The target is a glutaredoxin domain-containing protein from Flavobacteriales.

Target sequence, possibly one domain of the protein: MKIKIYGADWCIDCLNLKNYLESKNIRYEYIIITNNKEASDFVQEINNGKKIIPTIDIEGKVYANPNINELNKILKLN

Starting nanobody, numbered sequentially along the chain: QVQLVESGGGSVQAGGSLRLSCAASGRTSSIFAMAWFRQAPGKERENVAVIFKSGRVTYYAESVKGRFTISRDNAKNTVYLQMNSLKPEDTAVYYCAARTERGTGFLEPEDYDYWGQGTQVTVSS

Here is the predicted structure of the unmutated complex.
Amino acid sequence: MKIKIYGADWCIDCLNLKNYLESKNIRYEYIIITNNKEASDFVQEINNGKKIIPTIDIEGKVYANPNINELNKILKLN
Amino acid sequence: QVQLVESGGGSVQAGGSLRLSCAASGRTSSIFAMAWFRQAPGKERENVAVIFKSGRVTYYAESVKGRFTISRDNAKNTVYLQMNSLKPEDTAVYYCAARTERGTGFLEPEDYDYWGQGTQVTVSS
């Protein structure tokens, strides 16, 4: 399962997402958008111009700051 | 409310190039993303490339990276697929697709609202 998280080091919701996935032993690529124009453009493009972080890409499906219940459904977790 | 018409398909020898065009008409200001898909005989329709509204963000299937380039001309409401270094396995019907509704995916046929009729690309060895 190919998972990418677009986020920032100062972002508490991003840290919570990372910690949650790690607690489930789920691997992910973490992409910091702060000084990465390409990543920032992607996040803004799929979020109607808004830099919503965390934004998670799961196998080509993109979700803006999902809560734990949404994330469990997306990842098919109990 | 969006119509898509592909053109530029044809037959070419392996190693050759073709440029596909997809002209969009109707309510084109609502288009969020446009994509090229292809379907070879006996296979499922697969994503080839995606270009988003700004024109700055693109996505490519691994099998075509470095050989194909998607681009758009907003003044003409037209998206292009420049296909270089063509291989026999690129032989397929190529479809243009557009997405106007919000959703989470962009790589599956189900993620797209409008489709063109398709244009045949045949690459002979």

All structures and binding effects described here are inferred by computation rather than measured.

The first design makes two substitutions in the binder's CDR2, K53N and S54R. The starting nanobody has no reliable pose on the target, so neither old residue has known partners. It seems that the pair is unfavorable to predicted binding. The variant is just as hard to place, leaving no contacts to explain the result, and the start remains the running best.

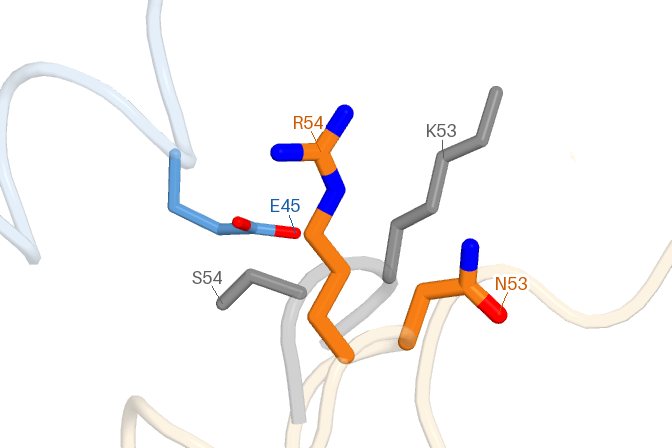
K53N and S54R near target Glu45, with old side chains in gray, new ones in orange and target residues in blue. These views use one predicted model apiece and draw its polar contacts as dashes; a bond that most other predictions lack is treated as absent in the text.

Next come S54K in CDR2 and R102K in CDR3, again at positions with no assignable contacts. With these on the binder, predicted binding goes down against the running best. The first adds a positive charge and the second preserves one, but without a dependable pose neither can be blamed, and both are dropped.

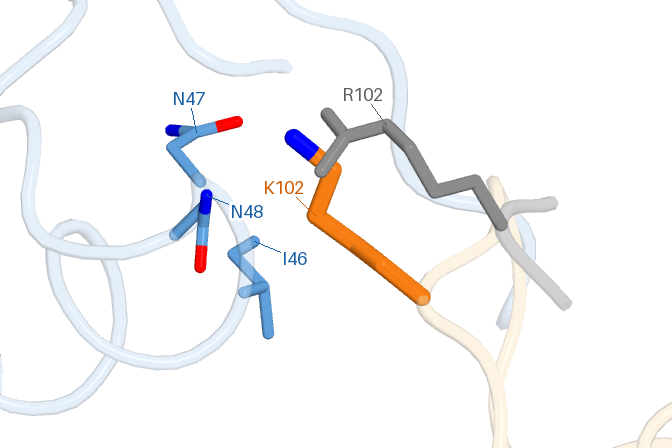
R102K with target Ile46, Asn47 and Asn48.

F52W enlarges an aromatic side chain in CDR2, while T104V swaps a hydroxyl for a methyl group in CDR3. Neither old residue has established partners. Bearing both substitutions, the binder is predicted to bind more strongly, and this design becomes the running best.

A defined pose now emerges. Binder Trp52 rests against Phe42, Glu45 and Ile46 on a target helix. Binder Val104 lies against Lys61 and Tyr63 on a target strand, and its backbone hydrogen-bonds to that of target Val62. The broad indole plausibly covers the helix's nonpolar side chains well, and valine suits strand-like pairing, though the credit cannot be divided between them.

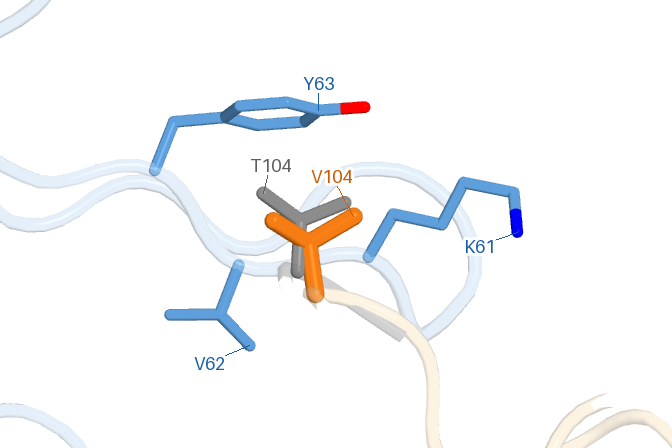
T104V beside target Lys61, Val62 and Tyr63.

F106Y adds a hydroxyl to a CDR3 ring that sits against target Gly60 and Val62, at a position whose backbone hydrogen-bonds to the backbone of Gly60. Modeling suggests that, upon F106Y, the binder gains a great deal of affinity. Tyr106 keeps those interactions and also reaches target Asp57, both touching it and hydrogen-bonding to it. The likely lesson is that a ring ending near a carboxylate benefits from a donor at its tip. Tyr106 is carried forward.

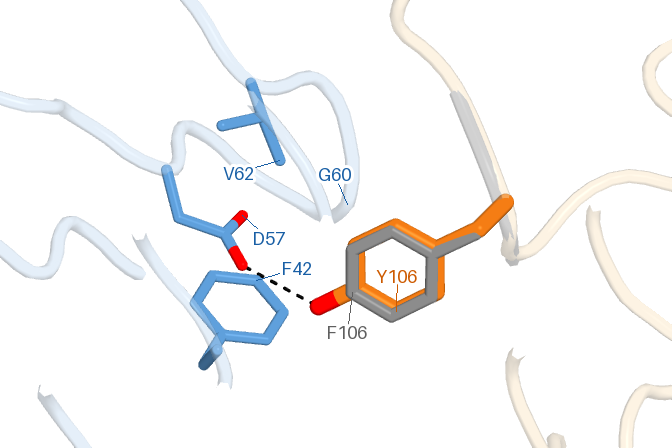
F106Y among target Phe42, Asp57, Gly60 and Val62.

The following design combines R56N with Y106H. Binder Arg56, in CDR2, forms a salt bridge with target Asp41 but also lies near the like charge of target Lys37, while Tyr106 holds the contacts just described. Against the running best, this variant loses heavily on predicted affinity and can no longer be placed with confidence. Asparagine cannot form the salt bridge, and histidine may be too short to reach target Asp57. Either could matter, and neither is kept.

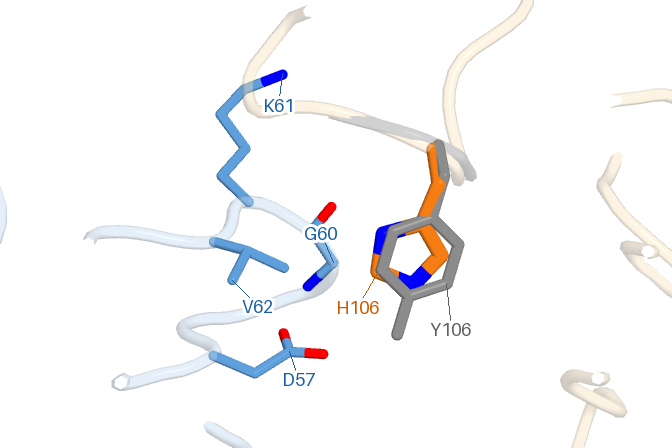
Y106H with target Asp57, Gly60, Lys61 and Val62.

W52F and V57T both alter the helix-facing side of CDR2. Binder Trp52 covers target Phe42, Glu45 and Ile46, and binder Val57 touches target Asp41, Phe42 and Glu45. In the model, the pair appears unfavorable to binding.

Phe52 keeps the same partners. Thr57 gives up target Asp41 but hydrogen-bonds to Glu45, and binder Tyr106 now touches target Phe42. The reduced nonpolar surface may cost more than the new hydrogen bond repays, so the running best stays as it is.

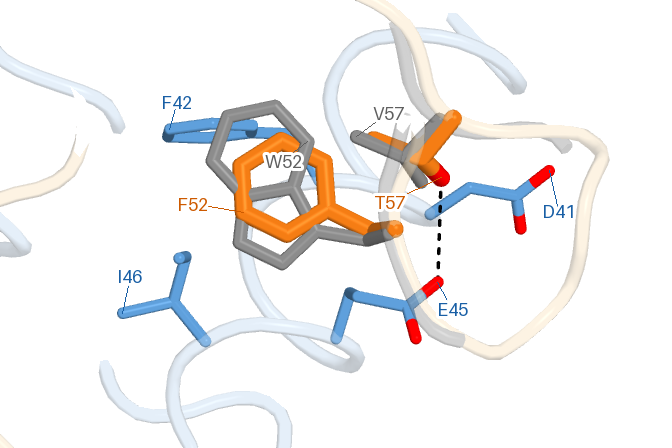
W52F and V57T against target Asp41, Phe42, Glu45 and Ile46.

S54Y is then paired with Y106T. In the running best, binder Ser54 hydrogen-bonds to target Glu45 through both its backbone and its side chain, and Tyr106 bonds to target Asp57. With this pair on the binder, predicted binding falls sharply, and no trustworthy pose remains. Both new residues have a hydroxyl, but probably in the wrong place: tyrosine holds it much farther out than serine does, and threonine much closer in than tyrosine. The pair is discarded.

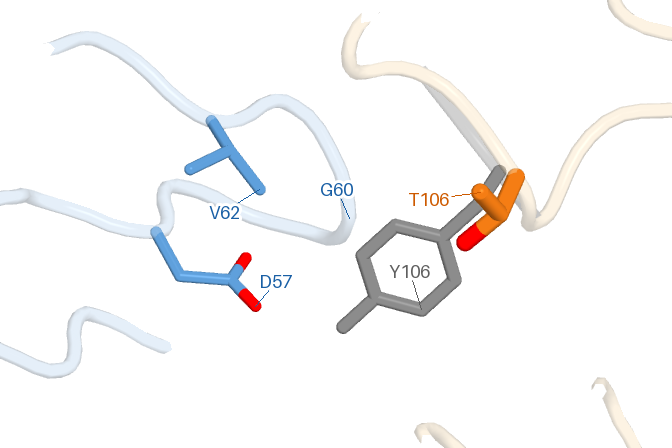
Y106T laid onto the earlier design's pose, with target Asp57, Gly60 and Val62.

L107F acts alone on a CDR3 leucine that leans on target Gly60. Bearing this substitution, the binder is expected to bind far less strongly, and its placement becomes uncertain. Glycine has no side chain, so the leucine lies close to the target's backbone, where a larger, rigid ring may not fit. Leu107 stays.

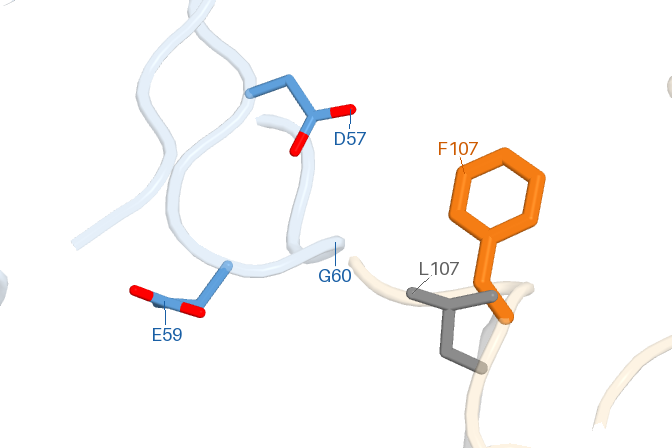
L107F near target Asp57, Glu59 and Gly60.

V57K and Y106S replace the binder valine that touches target Asp41, Phe42 and Glu45 and the tyrosine that spans target Asp57, Gly60 and Val62. Modeling suggests that the binder loses much of its affinity, along with a defined pose. Lysine might seem a match for the acidic helix residues, but it replaces a compact nonpolar contact with a long, flexible chain, while serine removes the ring at 106. The two effects cannot be separated, and neither substitution is retained.

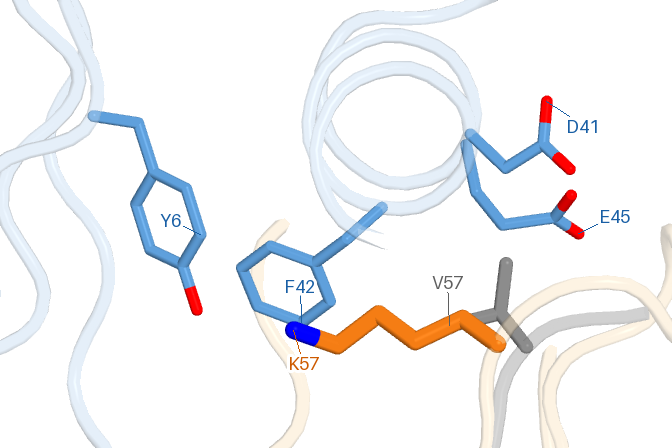
V57K laid onto the earlier design's pose, with target Tyr6, Asp41, Phe42 and Glu45.

S54R returns, this time with G105E. Binder Ser54 bonds to target Glu45, and binder Gly105, in CDR3, only grazes target Gly60 and Lys61. Against the running best, the variant loses by a wide margin on predicted affinity and has no reliable pose. Each new charge has an opposite charge nearby on the target, yet the pair is rejected. Long side chains may simply not suit these positions.

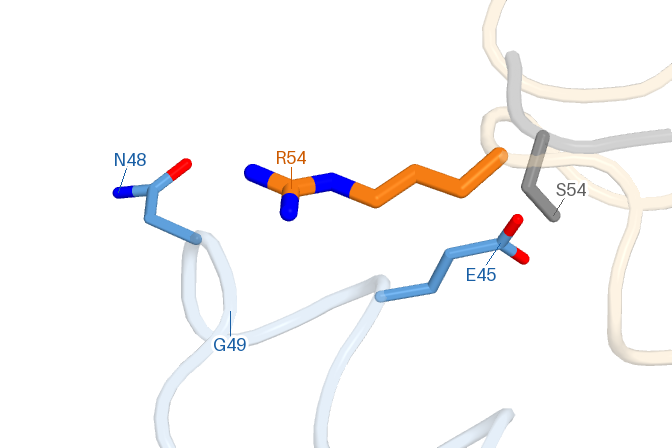
S54R with target Glu45, Asn48 and Gly49.

G105S makes a much smaller change to the same glycine, which brushes target Gly60 and Lys61. It seems that even this is strongly unfavorable to predicted binding.

Ser105 makes the same faint contacts, but binder Val104 loses its contact with target Lys61, and a salt bridge appears elsewhere between binder Glu62 and target Lys2. These shifts hardly explain so large a drop. Glycine may permit a backbone shape or a close approach that both serine and glutamate hinder, and it stays in the running best.

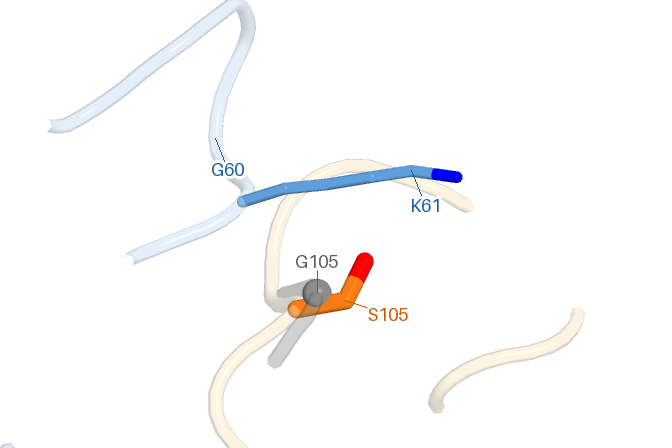
G105S beside target Gly60 and Lys61.

The next design carries V57M and R102S. Binder Val57 sits against target Asp41, Phe42 and Glu45, whereas binder Arg102 makes only glancing contact with target Asn48. With these substitutions, computed binding drops steeply and the pose is unresolved, so both are set aside. Methionine is nonpolar but longer than valine, which hints that shape matters at 57, although the loss of the arginine could equally be responsible.

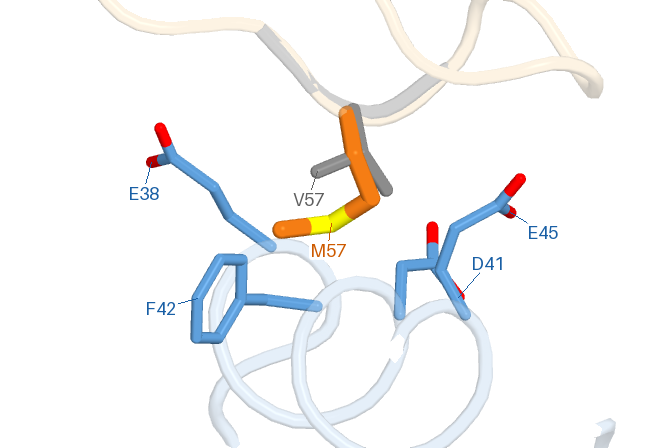
V57M laid onto the earlier design's pose, with target Glu38, Asp41, Phe42 and Glu45.

R102H and Y106E change the binder arginine that skims target Asn48 and the tyrosine that bonds to target Asp57. Bearing both, the binder is predicted to bind much less strongly, with no convincing placement. Glutamate would bring a negative charge toward Asp57 while removing the ring, a plausible cause, though the histidine's share is unknown. The running best is unchanged.

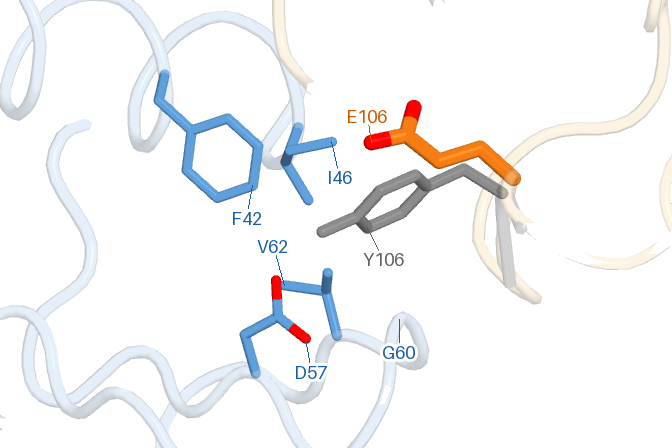
Y106E among target Phe42, Ile46, Asp57, Gly60 and Val62.

S54Y is tried again, now with Y106D, replacing the binder's hydrogen-bond partners for target Glu45 and Asp57, respectively. Modeling suggests a large loss of affinity, and the binder finds no settled position. Aspartate is short and acidic, so it probably can neither cover target Val62 nor pair with Asp57. Because position 106 changes in both designs containing S54Y, that substitution's own effect is unclear. Neither goes forward.

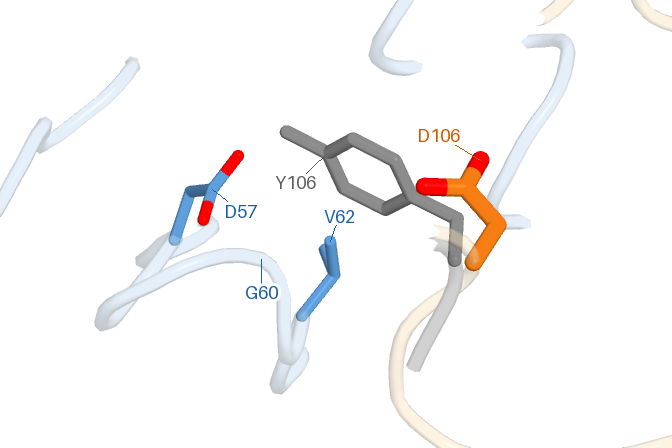
Y106D laid onto the earlier design's pose, with target Asp57, Gly60 and Val62.

Y106D is next combined with V104F. In the running best, binder Val104 touches target Lys61, Val62 and Tyr63 and pairs with the backbone of Val62, while Tyr106 pairs with that of target Gly60. This variant loses badly to the running best on predicted affinity, lacks a dependable pose and is dropped. Phenylalanine may crowd the strand, but the loss of Tyr106 could account for the result by itself.

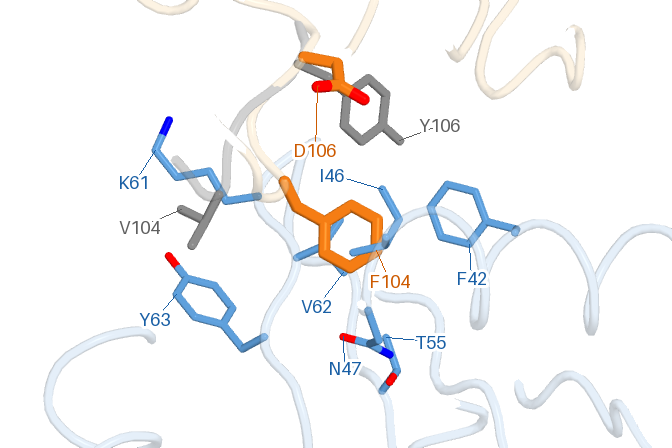
V104F and Y106D laid onto the earlier design's pose, with target residues including Phe42, Lys61, Val62 and Tyr63.

W52Y alone replaces the binder tryptophan lying across target Phe42, Glu45 and Ile46. The substitution appears strongly unfavorable to modeled binding, and the pose is no longer clear. Tyrosine, like phenylalanine, offers less ring surface than tryptophan. Since an earlier design with Phe52 does hold a pose, the hydroxyl may be an added liability on this largely nonpolar patch. Trp52 is kept.

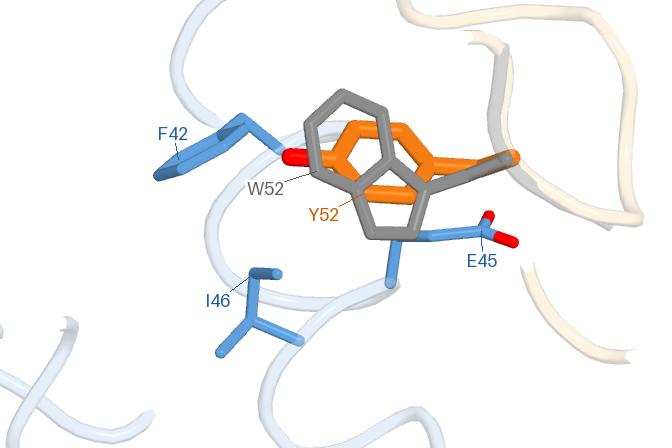
W52Y laid onto the earlier design's pose, with target Phe42, Glu45 and Ile46.

A33L in CDR1 and R99Q in CDR3 change binder residues that make no consistent contact with the target. With this pair on the binder, predicted binding goes up, and the design becomes the running best. Neither Leu33 nor Gln99 makes steady contact either, so the interface offers no direct explanation. A larger nonpolar side chain or the removal of a charge might help support the binding loops, but that is conjecture, and neither substitution is tested alone.

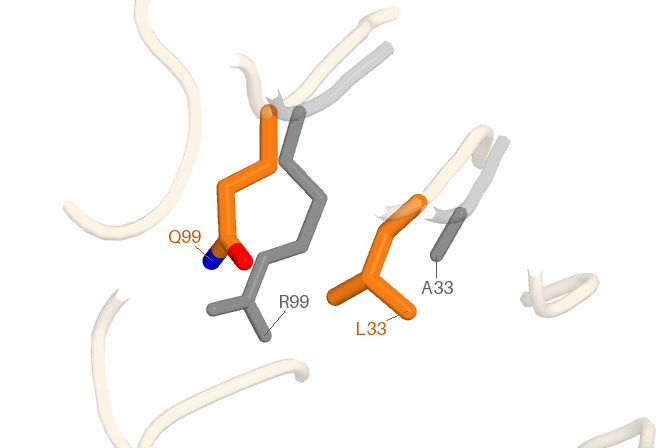
A33L and R99Q, with no target residue close enough to be drawn.

W52F and Y106F restore two starting residues, replacing the binder tryptophan on target Phe42, Glu45 and Ile46 and the tyrosine bonded to target Asp57. Bearing these substitutions, the binder is predicted to bind far less strongly, and they are not adopted.

Phe52 touches the same helix residues. Phe106 keeps its backbone bond to target Gly60 and lies against Phe42, Gly60 and Val62, but loses Asp57 entirely. This agrees with the earlier gain from F106Y alone, although the smaller ring at 52 may contribute too.

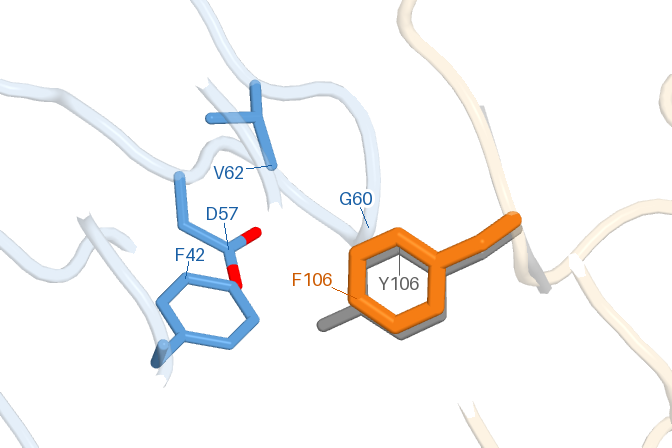
Y106F with target Phe42, Asp57, Gly60 and Val62.

The best design overall carries A33L, F52W, R99Q, T104V and F106Y. Its predicted binding is far better than that of the start, and its interface is modeled with moderate confidence.

Final sequence: QVQLVESGGGSVQAGGSLRLSCAASGRTSSIFLMAWFRQAPGKERENVAVIWKSGRVTYYAESVKGRFTISRDNAKNTVYLQMNSLKPEDTAVYYCAAQTERGVGYLEPEDYDYWGQGTQVTVSS

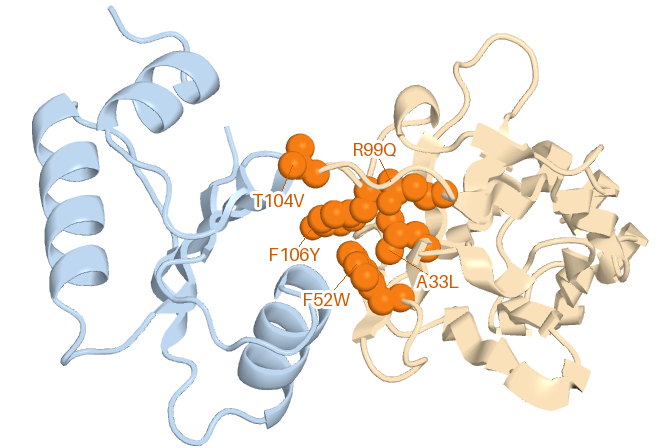
The final complex, with the target in pale blue, the binder in pale orange and the side chains that differ from the start as orange spheres.

The predictions favor a binder that holds the target's helix with CDR2 and its neighboring strand and loop with CDR3. On the helix, they favor a broad aromatic side chain, binder Trp52, over target Phe42, Glu45 and Ile46, with compact, nonpolar Val57 beside it. Target Glu45 also hydrogen-bonds to the backbone of binder Lys53 and Ser54 and to the serine's small side chain.

In CDR3, the clearest preference is for tyrosine at 106, whose ring covers target Gly60 and Val62 while its hydroxyl reaches Asp57. Around it, the favored residues are valine at 104, paired with the target strand, glycine at 105 and leucine at 107. In the final model, binder Arg102 also hydrogen-bonds to target Asn48, and binder Asp111 forms a salt bridge with target Lys61. Binder Leu33 and Gln99 are favored as a pair despite making no steady contact.

The substitutions most clearly disfavored are tyrosine at 52, serine at 105, phenylalanine at 107 and removal of the hydroxyl at 106. Short or acidic residues at 106 and long side chains at 54 or 57 also look best avoided, though that evidence comes only from designs with paired substitutions.